Designing a Minibinder for a Deinococcus Glycoside Hydrolase

The target is a glycoside hydrolase family 19 catalytic domain-containing protein from Deinococcus.

Target sequence: MITKTLIQALNPNLKQPDVTADKLQKAADQYGINTKLRVAHWLAQLTAESSLVPQEENLNYSAKRLCQVWPSRFPSMEAAQSCAMNPEALGNKVYGGRMGNTQPGDGYKYRGRGFIQLTGRNNYTHYGQKTGFDLVNNPDLLLQIGVSAQTAAAFWQDHNINVYADKNDIEGVTRAINGGLTGLQSRQAYFQKIMSLLS

Starting binder sequence: MRSRRERERDAELLELIAAILRPLRRDFRELAAEGHDEMVRKVFAFRDRVRRNPRSPRETYRALVAFQDRVDAFLDANQ

All structures and binding effects described here come from computational prediction, and none is measured.

1. Problem: What happens when the starting binder receives Leu16→Glu in helix 1 and Asp72→Tyr in helix 3? Solution: The candidate ranks far worse, so the starting design remains the current lead. In that design, Leu16 lies against target Arg65 and Gln68, and Asp72 forms a salt bridge with target Arg73. The candidate cannot be placed reliably on the target. Losing either a nonpolar contact or a charge pair could be responsible.

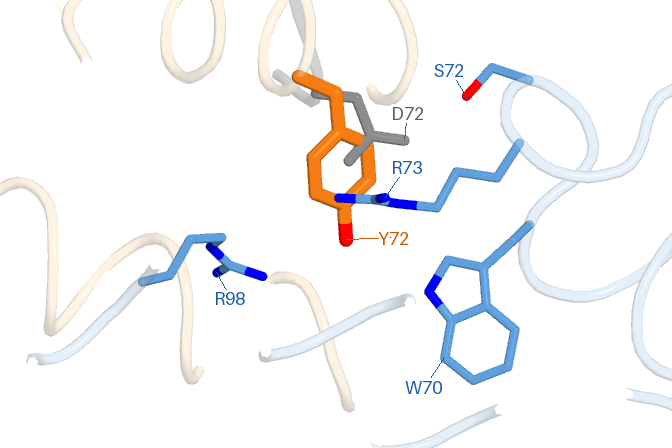
Asp72→Tyr near target Trp70, Ser72, Arg73 and Arg98, with the old side chain gray, the new one orange and target residues blue. Each close-up shows one of several predicted models, with close polar atoms joined by dashes; the text follows the consensus of the predictions, so the two can differ.

2. Problem: How does the binder fare with Val65→Trp in helix 3 and Gln79→Trp at its tail? Solution: The pair is predicted to be very harmful and is dropped. Val65 normally rests on target Pro71, and Gln79 on target Arg98. Again no trustworthy binding arrangement emerges, perhaps because at least one site lacks room for tryptophan.

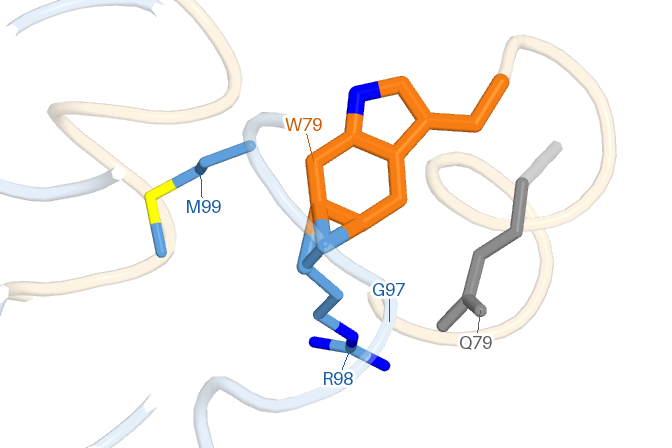
Gln79→Trp near target Gly97, Arg98 and Met99.

3. Problem: What follows from Glu15→Gln in helix 1 and Phe44→Ser in helix 2? Solution: The modelled interaction gets weaker, and the current lead stays. Neutral Gln15 loses the salt bridge to target Arg65. Ser44 trades phenylalanine's contact with target Arg175 for a hydrogen bond to the backbone of target Gly179. The new bond apparently does not cover the losses.

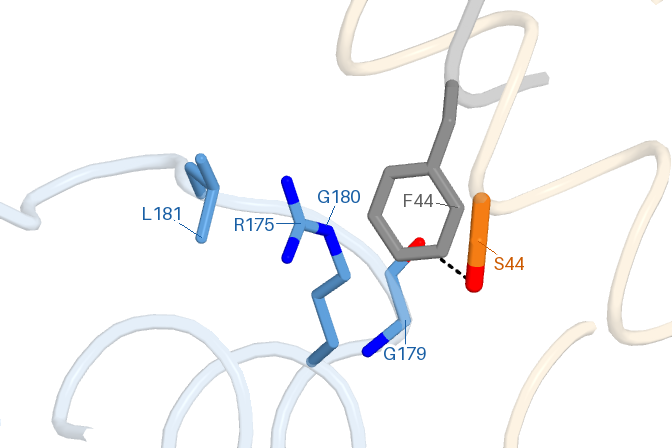
Phe44→Ser near target Arg175, Gly179, Gly180 and Leu181.

4. Problem: How do Phe44→Gln and, in helix 3, Gln68→Met compare with the current lead? Solution: They are predicted to boost binding greatly, and the candidate becomes the current lead. Binder position 44 shifts from target Arg175 to target Gly179, whose exposed backbone may suit a flexible polar neighbor. Met68 rests against target Val69 instead of hydrogen bonding to its backbone. Binder Phe28 also gains contact with target Ala176 and Ile177, and binder Arg29 with target Phe155. Neither change can claim the gain alone.

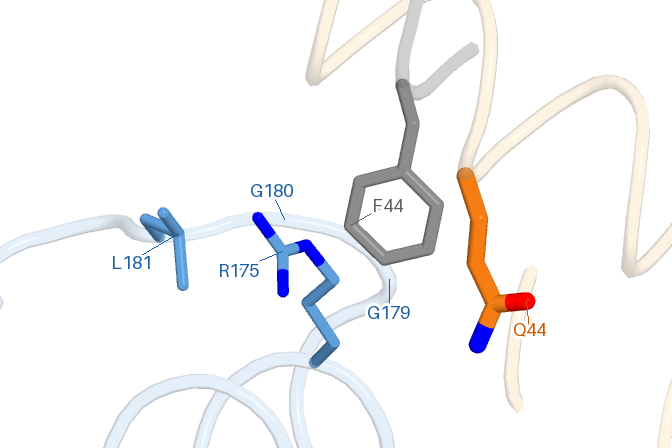
Phe44→Gln near target Arg175, Gly179, Gly180 and Leu181.

5. Problem: What is the effect of Arg25→Glu, Asp37→Pro and Asp76→Glu, one in each helix? Solution: The candidate is far inferior by the score and is set aside. Arg25 pairs with target Glu49, whereas Glu25 puts a negative charge beside it, probably causing repulsion. Glu76 only grazes target Arg73, where Asp76 bridges target Arg73 and Arg98. Position 37 has no lasting target contact either way, though proline can disrupt a helix.

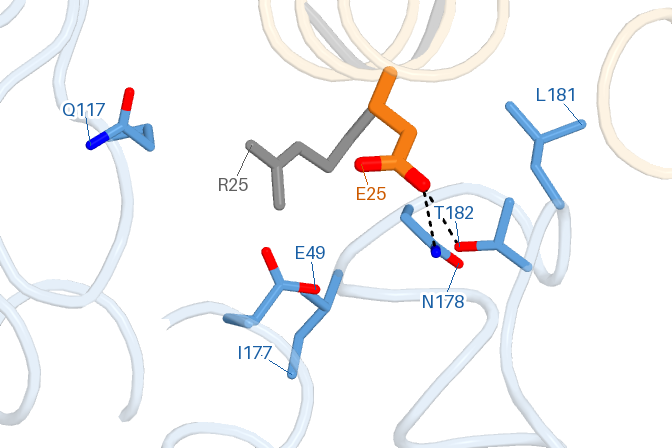
Arg25→Glu near target Glu49, Asn178, Leu181 and Thr182.

6. Problem: What about Asp76→Glu together with Gln79→Ala? Solution: This candidate ranks worse and is not kept. Glu76 retains the salt bridges to target Arg73 and Arg98 this time, but Ala79 hardly reaches the Arg98 side chain on which Gln79 rests. Binder Phe28 also leaves target Ala176 and Ile177. Conserving a charge evidently does not guarantee the surrounding fit.

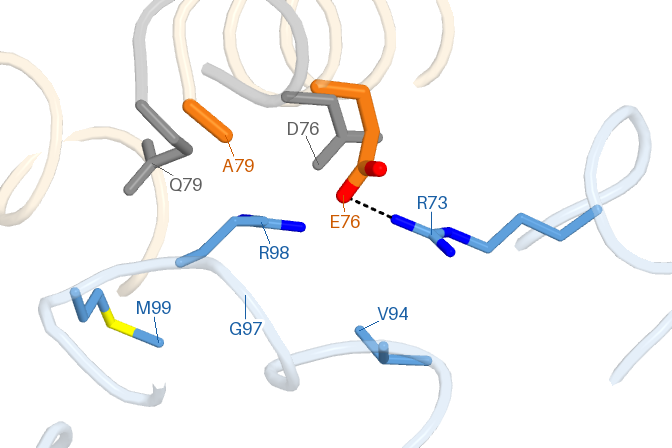
Asp76→Glu and Gln79→Ala near target Arg73, Gly97 and Arg98.

7. Problem: How does the design respond to Arg26→Ser in helix 1 with Asp72→Phe? Solution: Predicted binding falls sharply, and the current lead holds. Arg26 forms a salt bridge with target Glu57, hydrogen bonds to target Tyr95 and touches target Thr119. Asp72 pairs with target Arg98. The candidate has no dependable placement, plausibly because neither replacement can supply the missing charge.

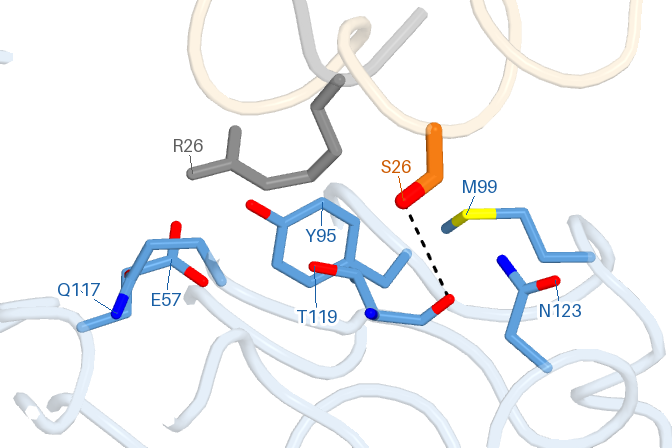
Arg26→Ser near target Glu57, Tyr95, Gln117 and Thr119.

8. Problem: What comes of Glu15→Val and Arg29→Glu, both in helix 1? Solution: The modelled interaction gets much weaker, so both are discarded. Position 15 only brushes target Arg65 before and after. Arg29, however, hydrogen bonds to the backbone of target Ile116 and Ile177 and lies against target Phe155, while Glu29 holds no stable contact. Position 29 is the likelier cause, since glutamate is shorter and cannot donate hydrogen bonds to backbone carbonyls.

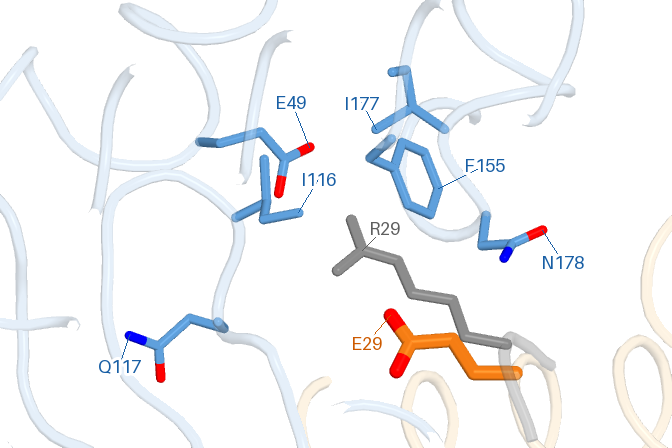
Arg29→Glu near target Glu49, Ile116, Phe155 and Ile177.

9. Problem: Where do Asp27→Asn and Phe28→Tyr in helix 1, plus Arg47→Leu in helix 2, leave the design? Solution: The combination is predicted to be helpful and becomes the current lead. Asn27 hydrogen bonds to target Arg98 in place of a salt bridge. Tyr28 stays on target Asn178 and Gly179 but leaves Ala176 and Ile177. Leu47 keeps contact with target Gly180 while giving up arginine's hydrogen bonds. These losses do not explain the gain, although new hydrogen bonds from binder Arg25 to target Asn178 and binder Arg26 to target Gln117 may contribute.

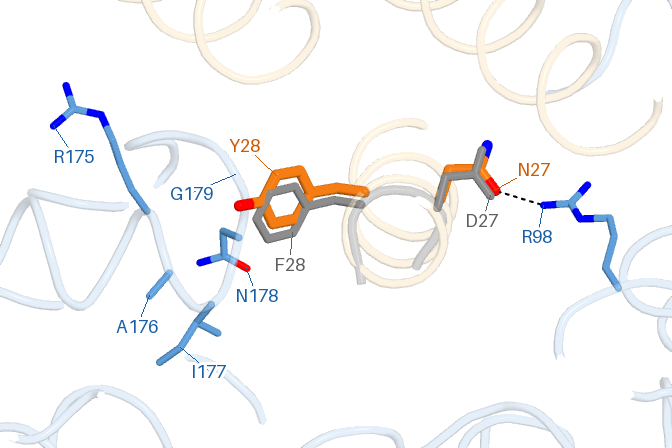
Phe28→Tyr and Asp27→Asn near target Arg98, Arg175, Asn178 and Gly179.

10. Problem: How do Arg25→Leu, Asp72→Ser and Gln79→Met perform together? Solution: They rank far worse and go no further. Leu25 touches target Thr182 but abandons target Glu49 and Asn178. Ser72 merely skims target Trp70, losing the salt bridges to target Arg73 and Arg98. Met79 still lies on Arg98, so the lost polar contacts at 25 and 72 seem the likelier cost.

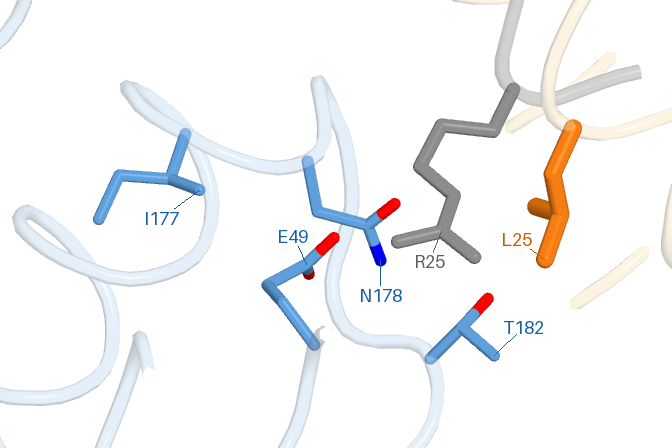
Arg25→Leu near target Glu49, Asn178 and Thr182.

11. Problem: What results from Glu30→Ser, Arg51→Glu and Tyr61→Leu, in helices 1, 2 and 3 respectively? Solution: The set is predicted to diminish binding greatly and is rejected. Ser30 keeps target Met99 and bonds to the backbone of target Thr119, but loses the salt bridge to target Arg98. Glu51 stays on target Leu181. Leu61 lacks the hydroxyl with which tyrosine bonds to the backbone of target Gln68, and it loses touch with the target. Several causes are possible.

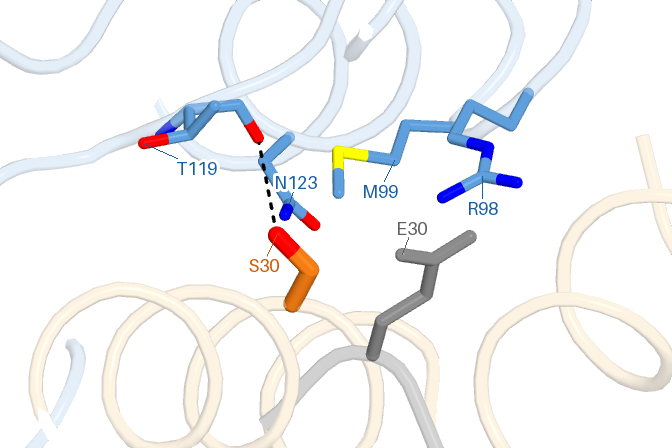
Glu30→Ser near target Arg98, Met99, Thr119 and Asn123.

12. Problem: What do Glu15→Asp and Arg25→Asn do? Solution: They are predicted to be harmless but bring no clear gain, so the current lead stays. Asp15 preserves the salt bridge to target Arg65. Asn25 remains against target Asn178, losing the pairing with target Glu49 but also the like-charge approach to target Arg187. Those effects may offset each other, and the Glu49 bridge appears dispensable here.

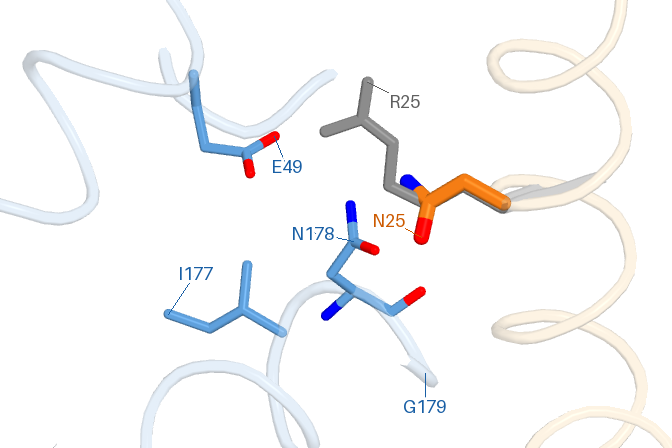
Arg25→Asn near target Glu49, Ile177 and Asn178.

13. Problem: How does Arg25→Lys fare alongside Glu30→Asn? Solution: By the score, the candidate is far inferior and is passed over. Lys25 keeps the salt bridge to target Glu49, though not the hydrogen bond to target Asn178. Asn30 touches target Met99 but lets go of target Arg98, as does binder Asn27. Since position 25 can tolerate a less conservative change, suspicion falls on position 30.

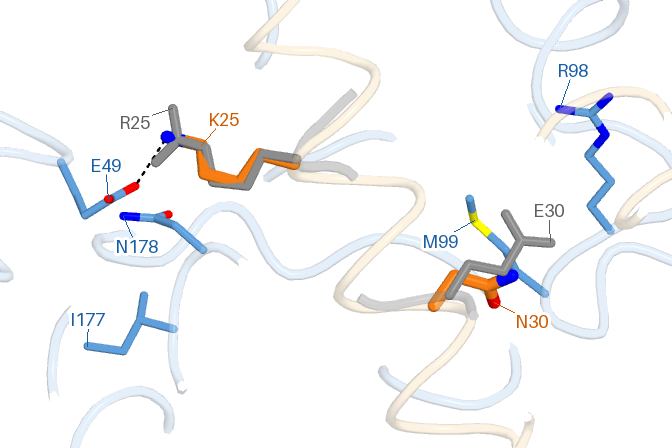
Arg25→Lys and Glu30→Asn near target Glu49, Arg98, Met99 and Asn178.

14. Problem: What happens with Leu16→Met, Glu30→Ser and Met68→Arg? Solution: The modelled interaction becomes far weaker, leaving the current lead in place. Met16 keeps target Gln68 but loses target Arg65. Binder Arg68 stays on target Trp70 and swaps packing against target Val69 for a backbone hydrogen bond. Ser30 bonds to target Thr119 and Asn123, yet again loses target Arg98, a bridge that these bonds may be unable to replace.

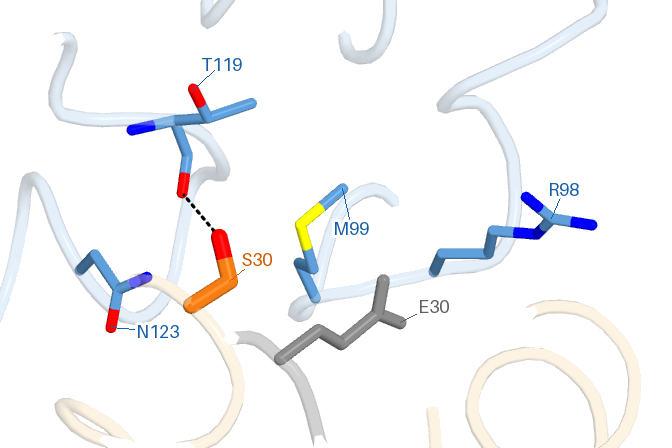
Glu30→Ser near target Arg98, Met99, Thr119 and Asn123.

15. Problem: What is the result of Arg26→Tyr with Glu30→Gln? Solution: The pair is predicted to be harmful and is not adopted. Tyr26 lies against target Tyr95 and Thr119 and hydrogen bonds to target Glu57 and Gln117, but cannot form arginine's salt bridge. Gln30 matches glutamate in size and keeps target Met99, yet loses target Arg98. Shape without charge seems insufficient at one or both positions.

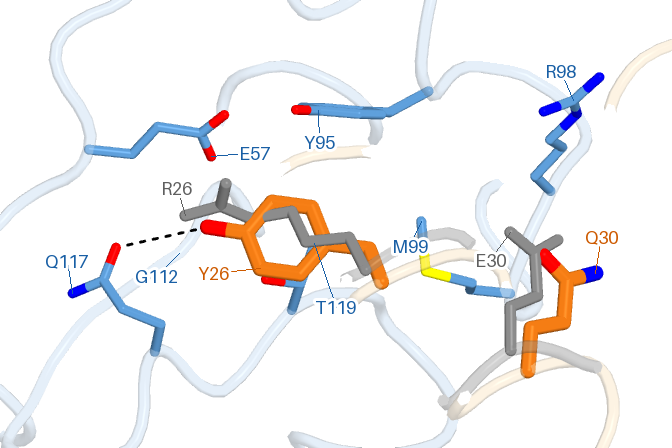
Arg26→Tyr and Glu30→Gln near target Glu57, Tyr95, Arg98 and Met99.

16. Problem: How do Arg51→Lys and Asp72→Ser compare with the current lead? Solution: They rank much worse and are dropped. Lys51 leaves target Leu181 and only brushes target Leu184. Ser72 forfeits the salt bridges to target Arg73 and Arg98. Every candidate replacing Asp72 has fared badly, which suggests that its charge matters, though other changes always accompany it.

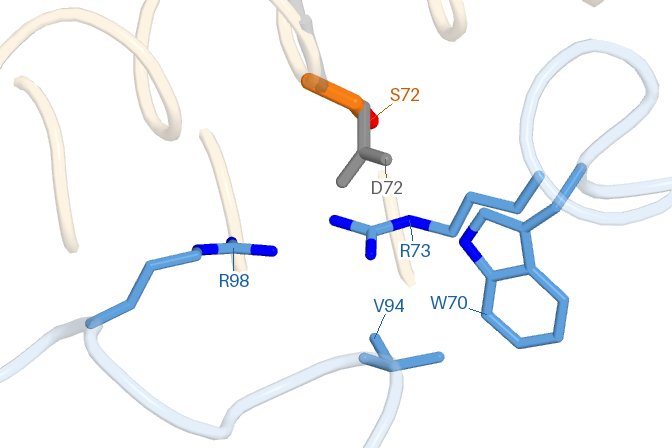
Asp72→Ser near target Trp70, Arg73 and Arg98.

17. Problem: What follows from Leu16→Val and Asp76→Asn in helices 1 and 3? Solution: Predicted binding is about unchanged, and the current lead is retained. The smaller Val16 still covers target Arg65 and Gln68. Asn76 turns the salt bridges with target Arg73 and Arg98 into hydrogen bonds. A short polar side chain may suffice here while binder Asp72 supplies negative charge nearby.

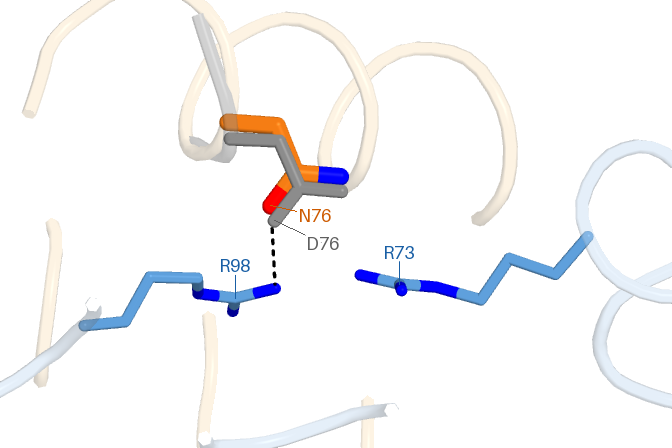
Asp76→Asn near target Arg73 and Arg98.

18. Problem: What do Pro23→Asn in helix 1 and Met68→Gln in helix 3 bring? Solution: The candidate is superior by the score and becomes the current lead. Pro23 rests on target Trp70, which Asn23 only grazes, so any benefit may come from removing a proline from the helix. Binder Gln68, the starting residue, trades packing on target Val69 and Trp70 for its original hydrogen bond to the Val69 backbone. Methionine therefore seems unnecessary, though the two changes cannot be separated.

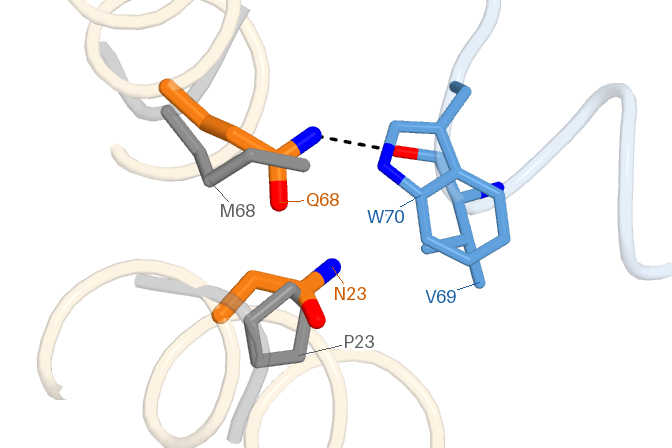
Met68→Gln and Pro23→Asn near target Val69 and Trp70.

Candidate 18 is the best design overall. It ranks far better than the start, has a confidently predicted interface, and carries Pro23→Asn, Asp27→Asn, Phe28→Tyr, Phe44→Gln and Arg47→Leu.

Final binder sequence: MRSRRERERDAELLELIAAILRNLRRNYRELAAEGHDEMVRKVQAFLDRVRRNPRSPRETYRALVAFQDRVDAFLDANQ

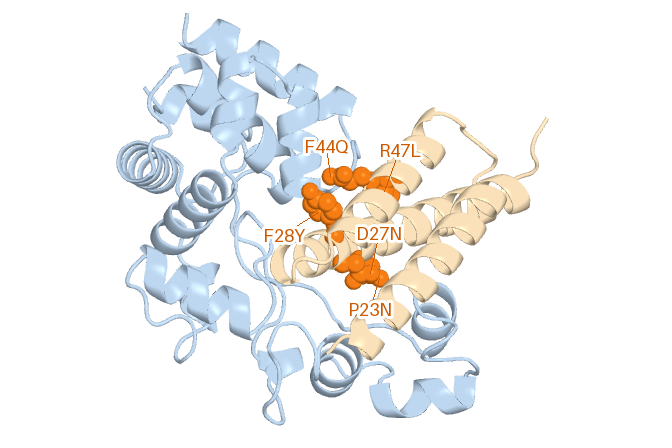
The whole final complex, with the target pale blue, the binder pale orange and side chains that differ from the start as orange spheres.

What does this target want from a binder? Because the changes come in groups, each preference is an inference. The predictions favor acidic side chains facing target Arg98 and Arg73, especially binder Glu30 and Asp72, while neutral amides serve at 27, 76 and 79. They also favor long, positive hydrogen-bond donors on helix 1: Arg26 toward target Glu57 and Tyr95, and Arg29 toward the backbone of target Ile116 and Ile177.

Along target residues 175 to 181, the favored binder offers Tyr28, Gln44, Leu47 and Arg51. Along target residues 65 to 71, it offers an acid at 15, leucine or valine at 16, Tyr61, a compact Val65, and Asn23 combined with Gln68. Binder position 25 accepts arginine or asparagine.

The predictions argue against removing the charge at binder positions 26, 30 or 72, placing glutamate at 25 or 29, and putting tryptophan at 65 and 79 together.